A nanobody against a Luteibacter Aha1-like protein

The starting design is a 113-residue nanobody that sits against helices and adjoining loops of its target, the Activator of Hsp90 ATPase homologue 1/2-like C-terminal domain-containing protein from Luteibacter. All structures and binding outcomes described here come from computational prediction, not from measurement.

Target sequence: MPRVTVTYHFAHPAKVVHAAWLDQDTAGQWLFATPEGRMLEVAIDPRIGGSFRIVERRAEGDILHTGTYWEIAPPTVLEFTFQVPHYDKDAVQVRIGIVDVNGGCHLTLNHEVAEPAREAVEQGWRTIFENLDRMLSRGPNLR

Starting nanobody: QVQLQESGGGLVQAGGSLRLSCAASGNISISRITGWYRQAPGKEREFVAAILRDDDTVYADSVKGRFTISRDNAKNTVYLQMNSLKPEDTAVYYCASGLGRYWGQGTQVTVSS

Backbone model:
Amino acid sequence: MPRVTVTYHFAHPAKVVHAAWLDQDTAGQWLFATPEGRMLEVAIDPRIGGSFRIVERRAEGDILHTGTYWEIAPPTVLEFTFQVPHYDKDAVQVRIGIVDVNGGCHLTLNHEVAEPAREAVEQGWRTIFENLDRMLSRGPNLR
Amino acid sequence: QVQLQESGGGLVQAGGSLRLSCAASGNISISRITGWYRQAPGKEREFVAAILRDDDTVYADSVKGRFTISRDNAKNTVYLQMNSLKPEDTAVYYCASGLGRYWGQGTQVTVSS
């Protein structure tokens, strides 16, 4: 299966970025969030064999993002199956590696994808990482 | 409405110590991921330290060995003990909880040589 690789630099430690993926309280602000969407459900069972459900109401319907965790090794590794049933896509494997670097951390995501979807998947994840970066850097004058 | 309140800032000589407090009120719990950020004049805000839900901690390299973050759940308060302070630690220090969902208004720390 072909894979898409997306990389992103965060000005935050790997431990913080890794924890954000598994934090039920805040995941709905960035993970699979769209500008016009409204999160309806964010449920995360953060253990190997646990599952996640993230449902966002969008113009095209209520979009479920779901999967099962295969590896959780903070702060460096997160691996899970990923499916968005609305688009009738089979579940795929996503693997995330995070390493501390000077001034923050470097995240590398690998996602199984069929060729026609490569660019859309890359852009989708890059947007999601930009959302996380914005949330972590929000500051006291927001909300 | 501010529901995180920082305190303990002030003027201190290089080599000195300060203890910052971040007290949460209302329905905010500091058992969430809670941390400290700082912003010096003319610089971008930067990460200082965080305490995770399981009490594991993480520090910026520039403060490791000098700063200690801790949490008192009974008082709903997070602390930052700052030792061996340097002029480059001069900044406004902000408490943030919930990975940036809640922020305090900041407390000034000024370290003179």
């Amino acid at each position: 299966m072909p894979r898409v690789t997306v990389t992103y630099h965060f000005a935050h430690p790997a431990k913080v970025v890794h924890a954000a993926w598994l934090d039920q309280d805040t995941a709905g602000q960035w993970l699979f969030a769209t500008p016009e969407g409204r999160m309806l459900e964010v449920a995360i069972d953060p253990r190997i064999g646990g599952s996640f459900r993230i449902v966002e109401r969008r113009a095209e319907g209520d979009i479920l993002h779901t999967g099962t965790y295969w590896e959780i090794a903070p702060p460096t590794v997160l691996e899970f199956t990923f499916q968005v049933p609305h688009y009738d896509k089979d579940a795929v494997q996503v693997r995330i590696g995070i390493v501390d670097v000077n001034g923050g951390c470097h995240l590398t995501l690998n996602h199984e994808v069929a060729e026609p979807a490569r660019e859309a998947v890359e852009q989708g994840w890059r947007t999601i990482f930009e959302n996380l970066d914005r949330m972590l850097s929000r500051g006291p004058n927001l909300r | 409405q501010v529901q995180l309140q920082e305190s303990g800032g002030g003027l201190v000589q290089a080599g000195g110590s300060l203890r910052l407090s971040c007290a949460a009120s209302g329905n905010i719990s500091i058992s969430r991921i809670t941390g400290w950020y700082r912003q010096a004049p003319g610089k971008e805000r930067e990460f200082v330290a965080a305490i995770l839900r399981d009490d594991d901690t993480v520090y910026a390299d520039s403060v490791k060995g000098r700063f200690t973050i801790s949490r008192d759940n009974a008082k709903n308060t997070v602390y930052l003990q700052m030792n061996s302070l340097k002029p480059e630690d001069t900044a406004v220090y902000y408490c943030a909880s919930g990975l940036g969902r809640y922020w305090g208004q900041g407390t000034q720390v000024t370290v003179s040589s």

Residues are numbered sequentially along each chain, not by an antibody scheme. In the binder's CDR3, Leu99 nestles among target Ala20, Asp23, Met135 and Leu136. Its other loops supply salt bridges: Arg32 to target Asp25, Arg53 to Asp23 and Asp25, and Asp56 to Lys15. The framework also takes part, with Tyr37 against target His12, Phe47 against Pro13 and Val16, and Arg45, Tyr94 and Trp103 along the stretch from Ser137 to Pro140. Every mutation is made in the binder, and each mutant is built from and compared with the running best, initially this design.

1. The first mutant combines Thr34Asn, Val58Thr and Arg101Leu. Thr34 has no stable target contact, Val58 rests on target Pro13 and Lys15, and Arg101 only grazes Asp25, Gln29 and Arg138. The set is predicted to be beneficial and becomes the running best. Asn34 still has no steady partner and Thr58 keeps valine's contacts, while Leu101 settles against target Thr26 and Gln29. This closer packing is a likely source of the gain, although no mutation is tested alone.

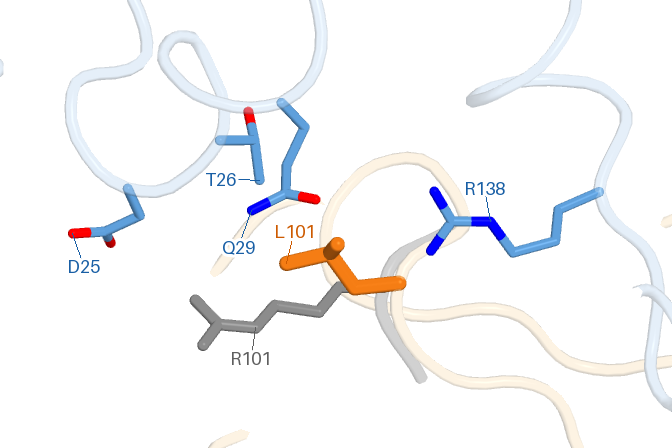
Arg101Leu near target Asp25, Thr26, Gln29 and Arg138, with the old side chain gray, the new one orange and target residues blue. These views use one predicted model apiece and draw its polar contacts as dashes; a bond that most other predictions lack is treated as absent in the text.

2. Arg32Lys shortens the CDR1 side chain that pairs with target Asp25, and Leu52Tyr enlarges a CDR2 residue that brushes Lys15. Together they are predicted to be strongly deleterious. No reliable binding geometry emerges, so there are no new contacts to examine. Lysine preserves the charge, which makes crowding by the tyrosine ring a reasonable guess.

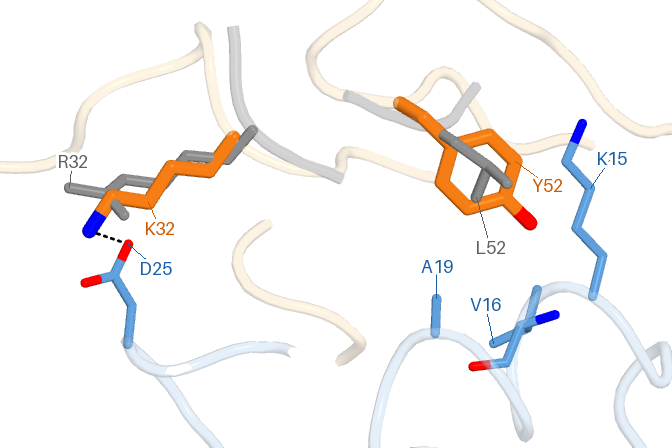
Arg32Lys and Leu52Tyr with target Lys15, Val16, Ala19 and Asp25.

3. Leu99Phe and Leu101Trp make two CDR3 leucines aromatic. The first lies among target Ala20, Asp23, Met135 and Leu136, and the second against Thr26 and Gln29. The predicted effect is severely deleterious, and the nanobody can no longer be placed with confidence. One or both rigid rings may be too large for a surface that accommodates leucine.

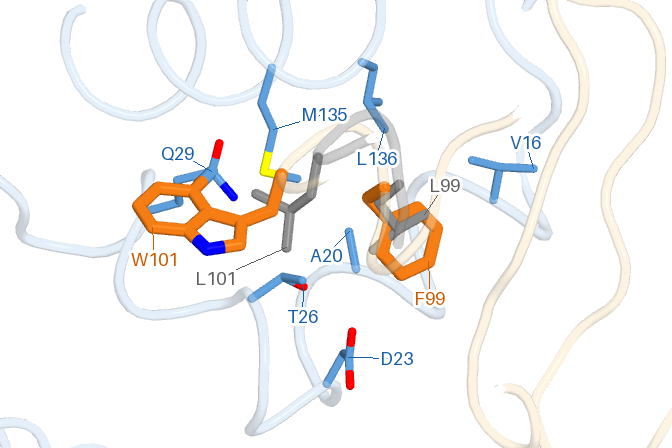
Leu99Phe and Leu101Trp among target Ala20, Asp23, Thr26, Gln29, Met135 and Leu136.

4. Ala50Leu enlarges a CDR2 residue just within reach of target Val16, while Leu99Ile and Leu101Val reshape the leucines lying on Met135 and Thr26, respectively. This combination is predicted to be highly deleterious and gives no dependable pose. All the new side chains are hydrophobic, so shape is the likelier problem. Isoleucine and valine branch close to the backbone and may miss leucine's contacts, or Leu50 may lack room.

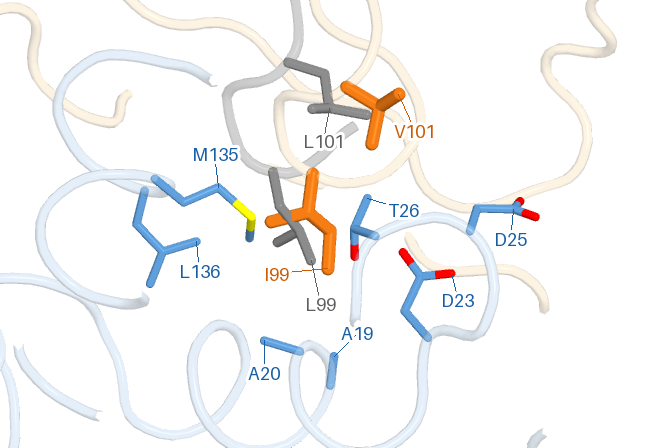
Leu99Ile and Leu101Val beside target Ala20, Asp23, Thr26, Met135 and Leu136.

5. In CDR2, Asp56Ser removes the carboxylate paired with target Lys15, and Thr58Met lengthens a residue resting on Pro13 and Lys15. The pair is predicted to be strongly deleterious, leaving the docking uncertain. Serine cannot form a salt bridge, which may account for the loss, though methionine could also crowd the same lysine.

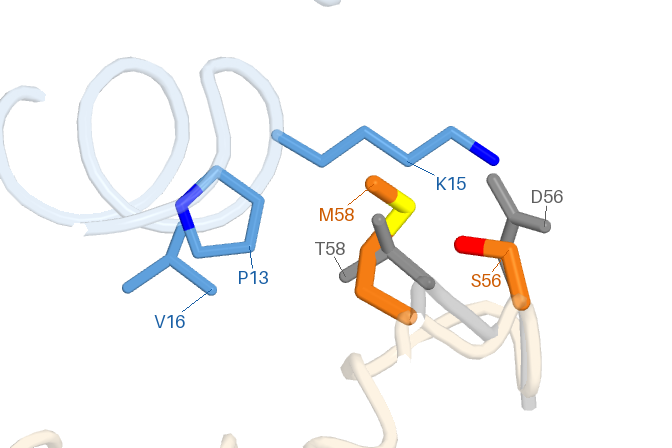
Asp56Ser and Thr58Met beside target Pro13, Lys15 and Val16.

6. Thr57Ala alters a CDR2 residue joined to target Lys15 by a backbone hydrogen bond, and Leu99Arg puts a charge where leucine meets Ala20, Asp23, Met135 and Leu136. A sharply deleterious effect is predicted, with no convincing complex. A backbone bond need not depend on the side chain, so suspicion falls mainly on the cost of burying arginine in a largely nonpolar site.

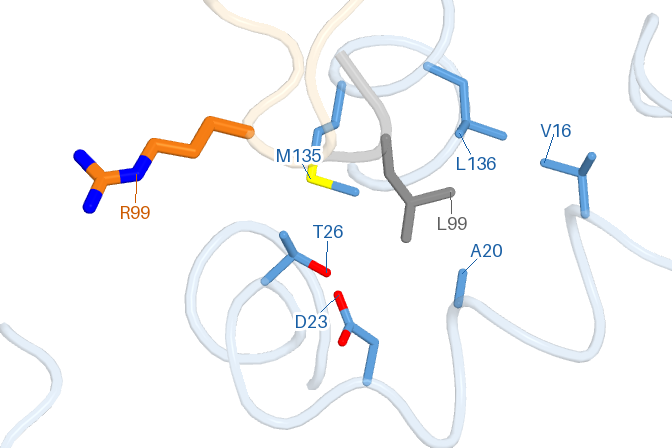
Leu99Arg, laid onto the running best's pose, with target Ala20, Asp23, Met135 and Leu136.

7. This mutant carries Leu52Gln, Leu99His and Gly100Trp. Leu52 skims target Lys15, Leu99 occupies the site between Ala20 and Leu136, and Gly100 lightly touches Met135 and Arg138. The mutations are predicted to be strongly deleterious as a group, and the binding mode is unresolved. Polar histidine may be a poor substitute for leucine, but its effect cannot be separated from the others.

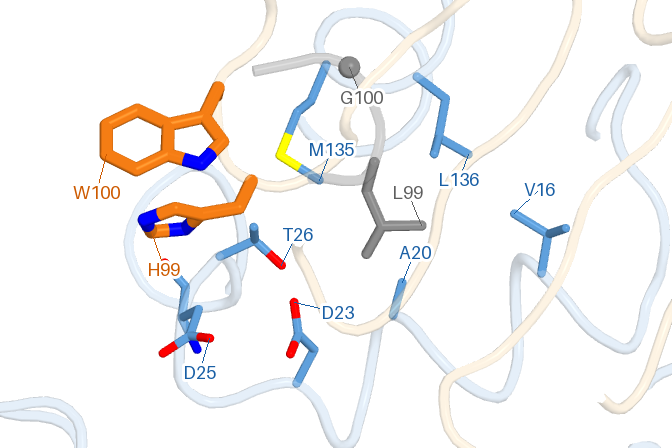
Leu99His and Gly100Trp, superimposed on the running best's pose, with target Val16, Ala20, Asp23, Met135 and Leu136.

8. Gly98Asn adds a side chain where CDR3 grazes target Thr26, and Leu101Arg returns arginine to the position packed against Thr26 and Gln29. The change is predicted to be deleterious. Asn98 remains in marginal contact with Thr26. Binder Arg101 and Gly100 gain backbone hydrogen bonds to target Arg138, but the leucine's packing disappears, as does that of binder Phe47 on target Val16. The new bonds apparently fail to repay the lost packing.

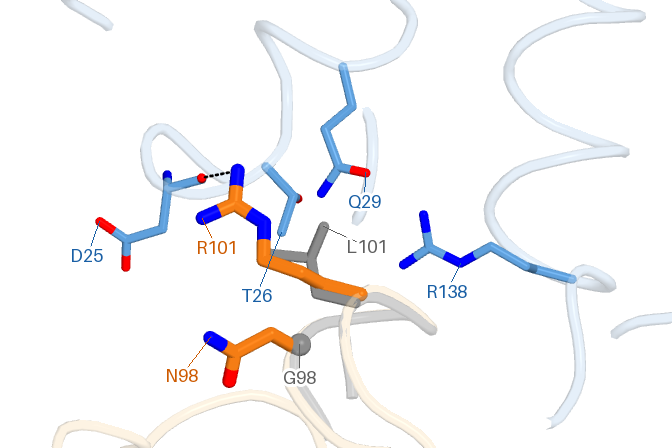
Gly98Asn and Leu101Arg near target Asp25, Thr26, Gln29 and Arg138.

9. Gly100Arg and Leu101Arg replace the glycine that skims target Met135 and Arg138 and the leucine that rests on Thr26 and Gln29. These adjacent arginines are predicted to be severely deleterious. No trustworthy pose results, perhaps because lost leucine packing is compounded by positive charge accumulating near target Arg138.

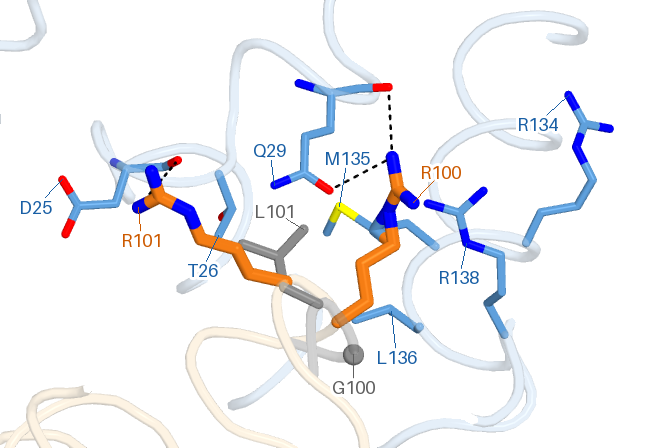
Gly100Arg and Leu101Arg with target Thr26, Gln29, Arg134, Met135 and Arg138.

10. Ile33Pro changes a CDR1 residue in light contact with target Ala19, and Arg53Lys replaces the arginine that bridges Asp23 and Asp25. The prediction is strongly deleterious, with no well-defined complex. Lysine's single amino group may not span two carboxylates as a guanidinium group can, and proline may distort the backbone.

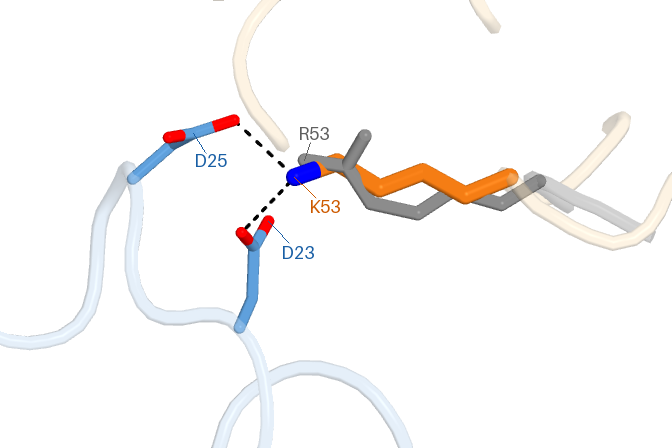
Arg53Lys with target Asp23 and Asp25.

11. Arg32Gly removes a side chain that lies against target Asp25 and forms a salt bridge with it, while Gly100Tyr adds a ring where glycine brushes Met135 and Arg138. The exchange is predicted to be beneficial, and both mutations pass into the running best. Gly32 has no lasting contact. Tyr100 lies against target Val16 and Leu136, while binder Phe47 loses its packing on Val16. The salt bridge at position 32 is evidently dispensable here, but the gain could reflect either the new nonpolar contact or a freer CDR1.

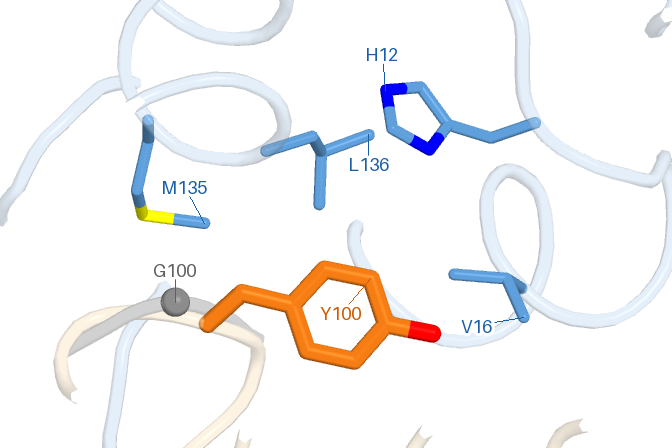
Gly100Tyr among target His12, Val16, Met135 and Leu136.

12. Gly98Asn, at the glycine that grazes target Thr26, is now paired with Tyr100Gly, which takes the ring away from Val16 and Leu136. Predicted to be beneficial, this pair makes the new running best. Asn98 only skims target Thr26, as Gly100 does Met135 and Arg138. Elsewhere, binder Ile33 gains packing on target Asp23, and binder Leu52 on Ala19. The local contacts do not explain the gain, which may come from a small resettling of the loops.

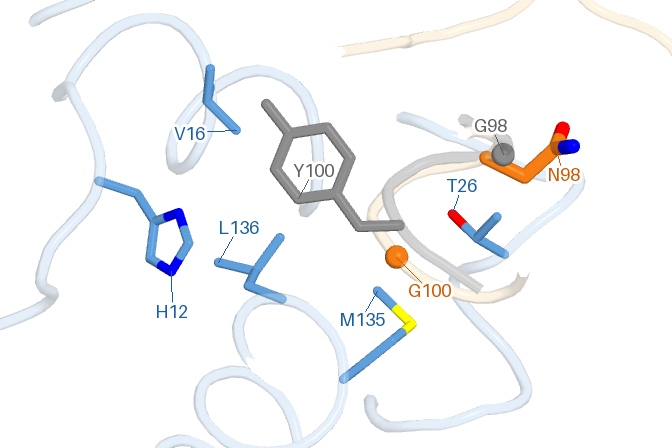
Gly98Asn and Tyr100Gly with target His12, Val16, Thr26, Met135 and Leu136.

13. Thr58Val accompanies Gly100Arg and Leu101Arg. Thr58 rests on target Pro13 and Lys15, and Gly100 brushes Met135 and Arg138. Leu101 now packs against Thr26, Gln29 and Met135, with a backbone hydrogen bond to Arg138. The trio is predicted to be highly deleterious and yields no reliable placement. The result echoes mutant 9, suggesting again that paired arginines suit this surface poorly.

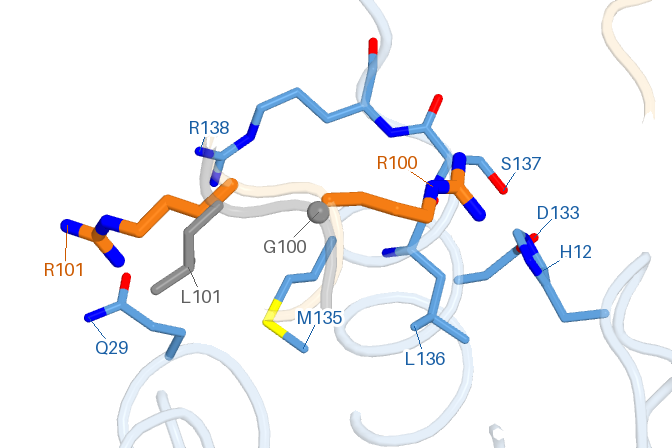
Gly100Arg and Leu101Arg, overlaid on the running best's pose, with target Gln29, Met135, Leu136 and Arg138.

14. Ile33Met replaces a branched side chain lying on target Ala19 and Asp23, and Asp56Gly removes the acidic partner of Lys15. The effect is predicted to be strongly deleterious. Met33 packs against target Val16 and Ala19, Gly56 scarcely reaches Lys15, and binder Leu99 loses its packing on Asp23. As in mutant 5, the missing salt bridge is a plausible cause, though the rearranged packing may contribute.

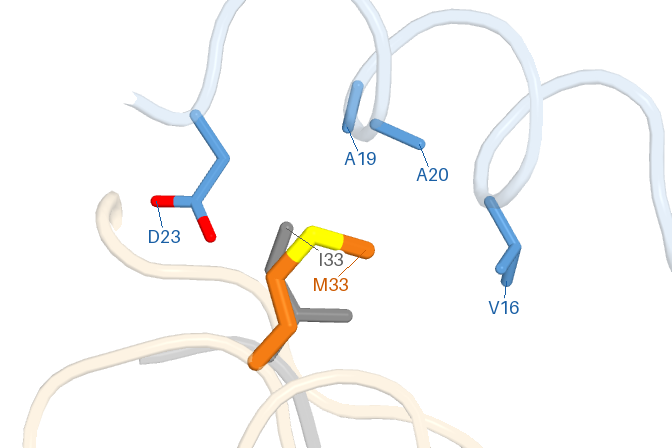
Ile33Met beside target Val16, Ala19, Ala20 and Asp23.

15. Leu99Ile moves the branch point of the residue set among target Ala20, Asp23, Thr26, Met135 and Leu136, while Gly100Asp adds an acid where glycine skims Met135 and Arg138. The two are predicted to be severely deleterious, and no credible pose is found. Isoleucine may fit poorly, as suspected in mutant 4, or the aspartate may be stranded against nonpolar surface.

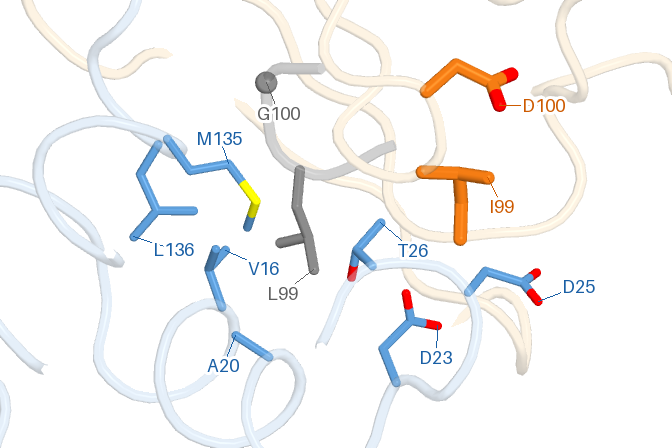
Leu99Ile and Gly100Asp, laid onto the running best's pose, with target Val16, Ala20, Asp23, Thr26, Met135 and Leu136.

The best design overall is mutant 12, which carries Arg32Gly, Thr34Asn, Val58Thr, Gly98Asn and Arg101Leu. It is predicted to be far better than the starting design, and its interface is modelled with confidence.

Final nanobody: QVQLQESGGGLVQAGGSLRLSCAASGNISISGINGWYRQAPGKEREFVAAILRDDDTTYADSVKGRFTISRDNAKNTVYLQMNSLKPEDTAVYYCASNLGLYWGQGTQVTVSS

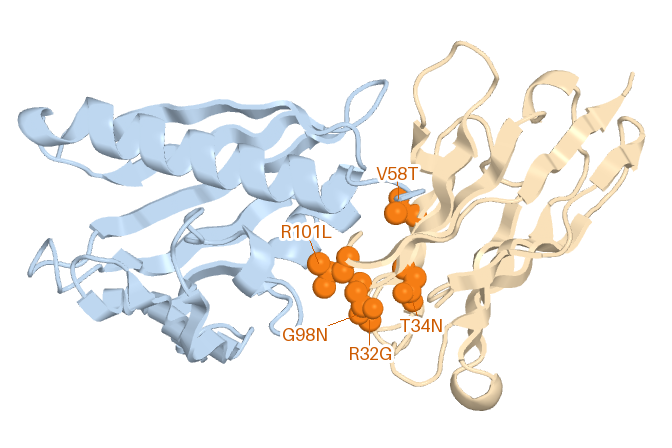
The final complex, with the target pale blue, the binder pale orange and the side chains that differ from the start as orange spheres.

Against this target, the predictions favor leucine at binder positions 99 and 101, covering the surface formed by target Ala20, Thr26, Gln29, Met135 and Leu136. They also favor complementary charges in CDR2, with Arg53 facing target Asp23 and Asp25 and Asp56 facing Lys15. Every mutant that gives up one of these residues fares worse, although each also carries other mutations. Binder Ile33, Leu52 and Thr58 add compact packing, while framework Tyr37, Arg45, Phe47, Tyr94 and Trp103 hold the target segments around Pro13 and Pro140.

Binder position 32 needs no charge in the best designs, and position 100 accepts glycine or tyrosine. The predictions argue against aromatic, beta-branched or charged replacements for the two CDR3 leucines, against paired arginines at positions 100 and 101, and against disturbing the CDR2 salt bridges.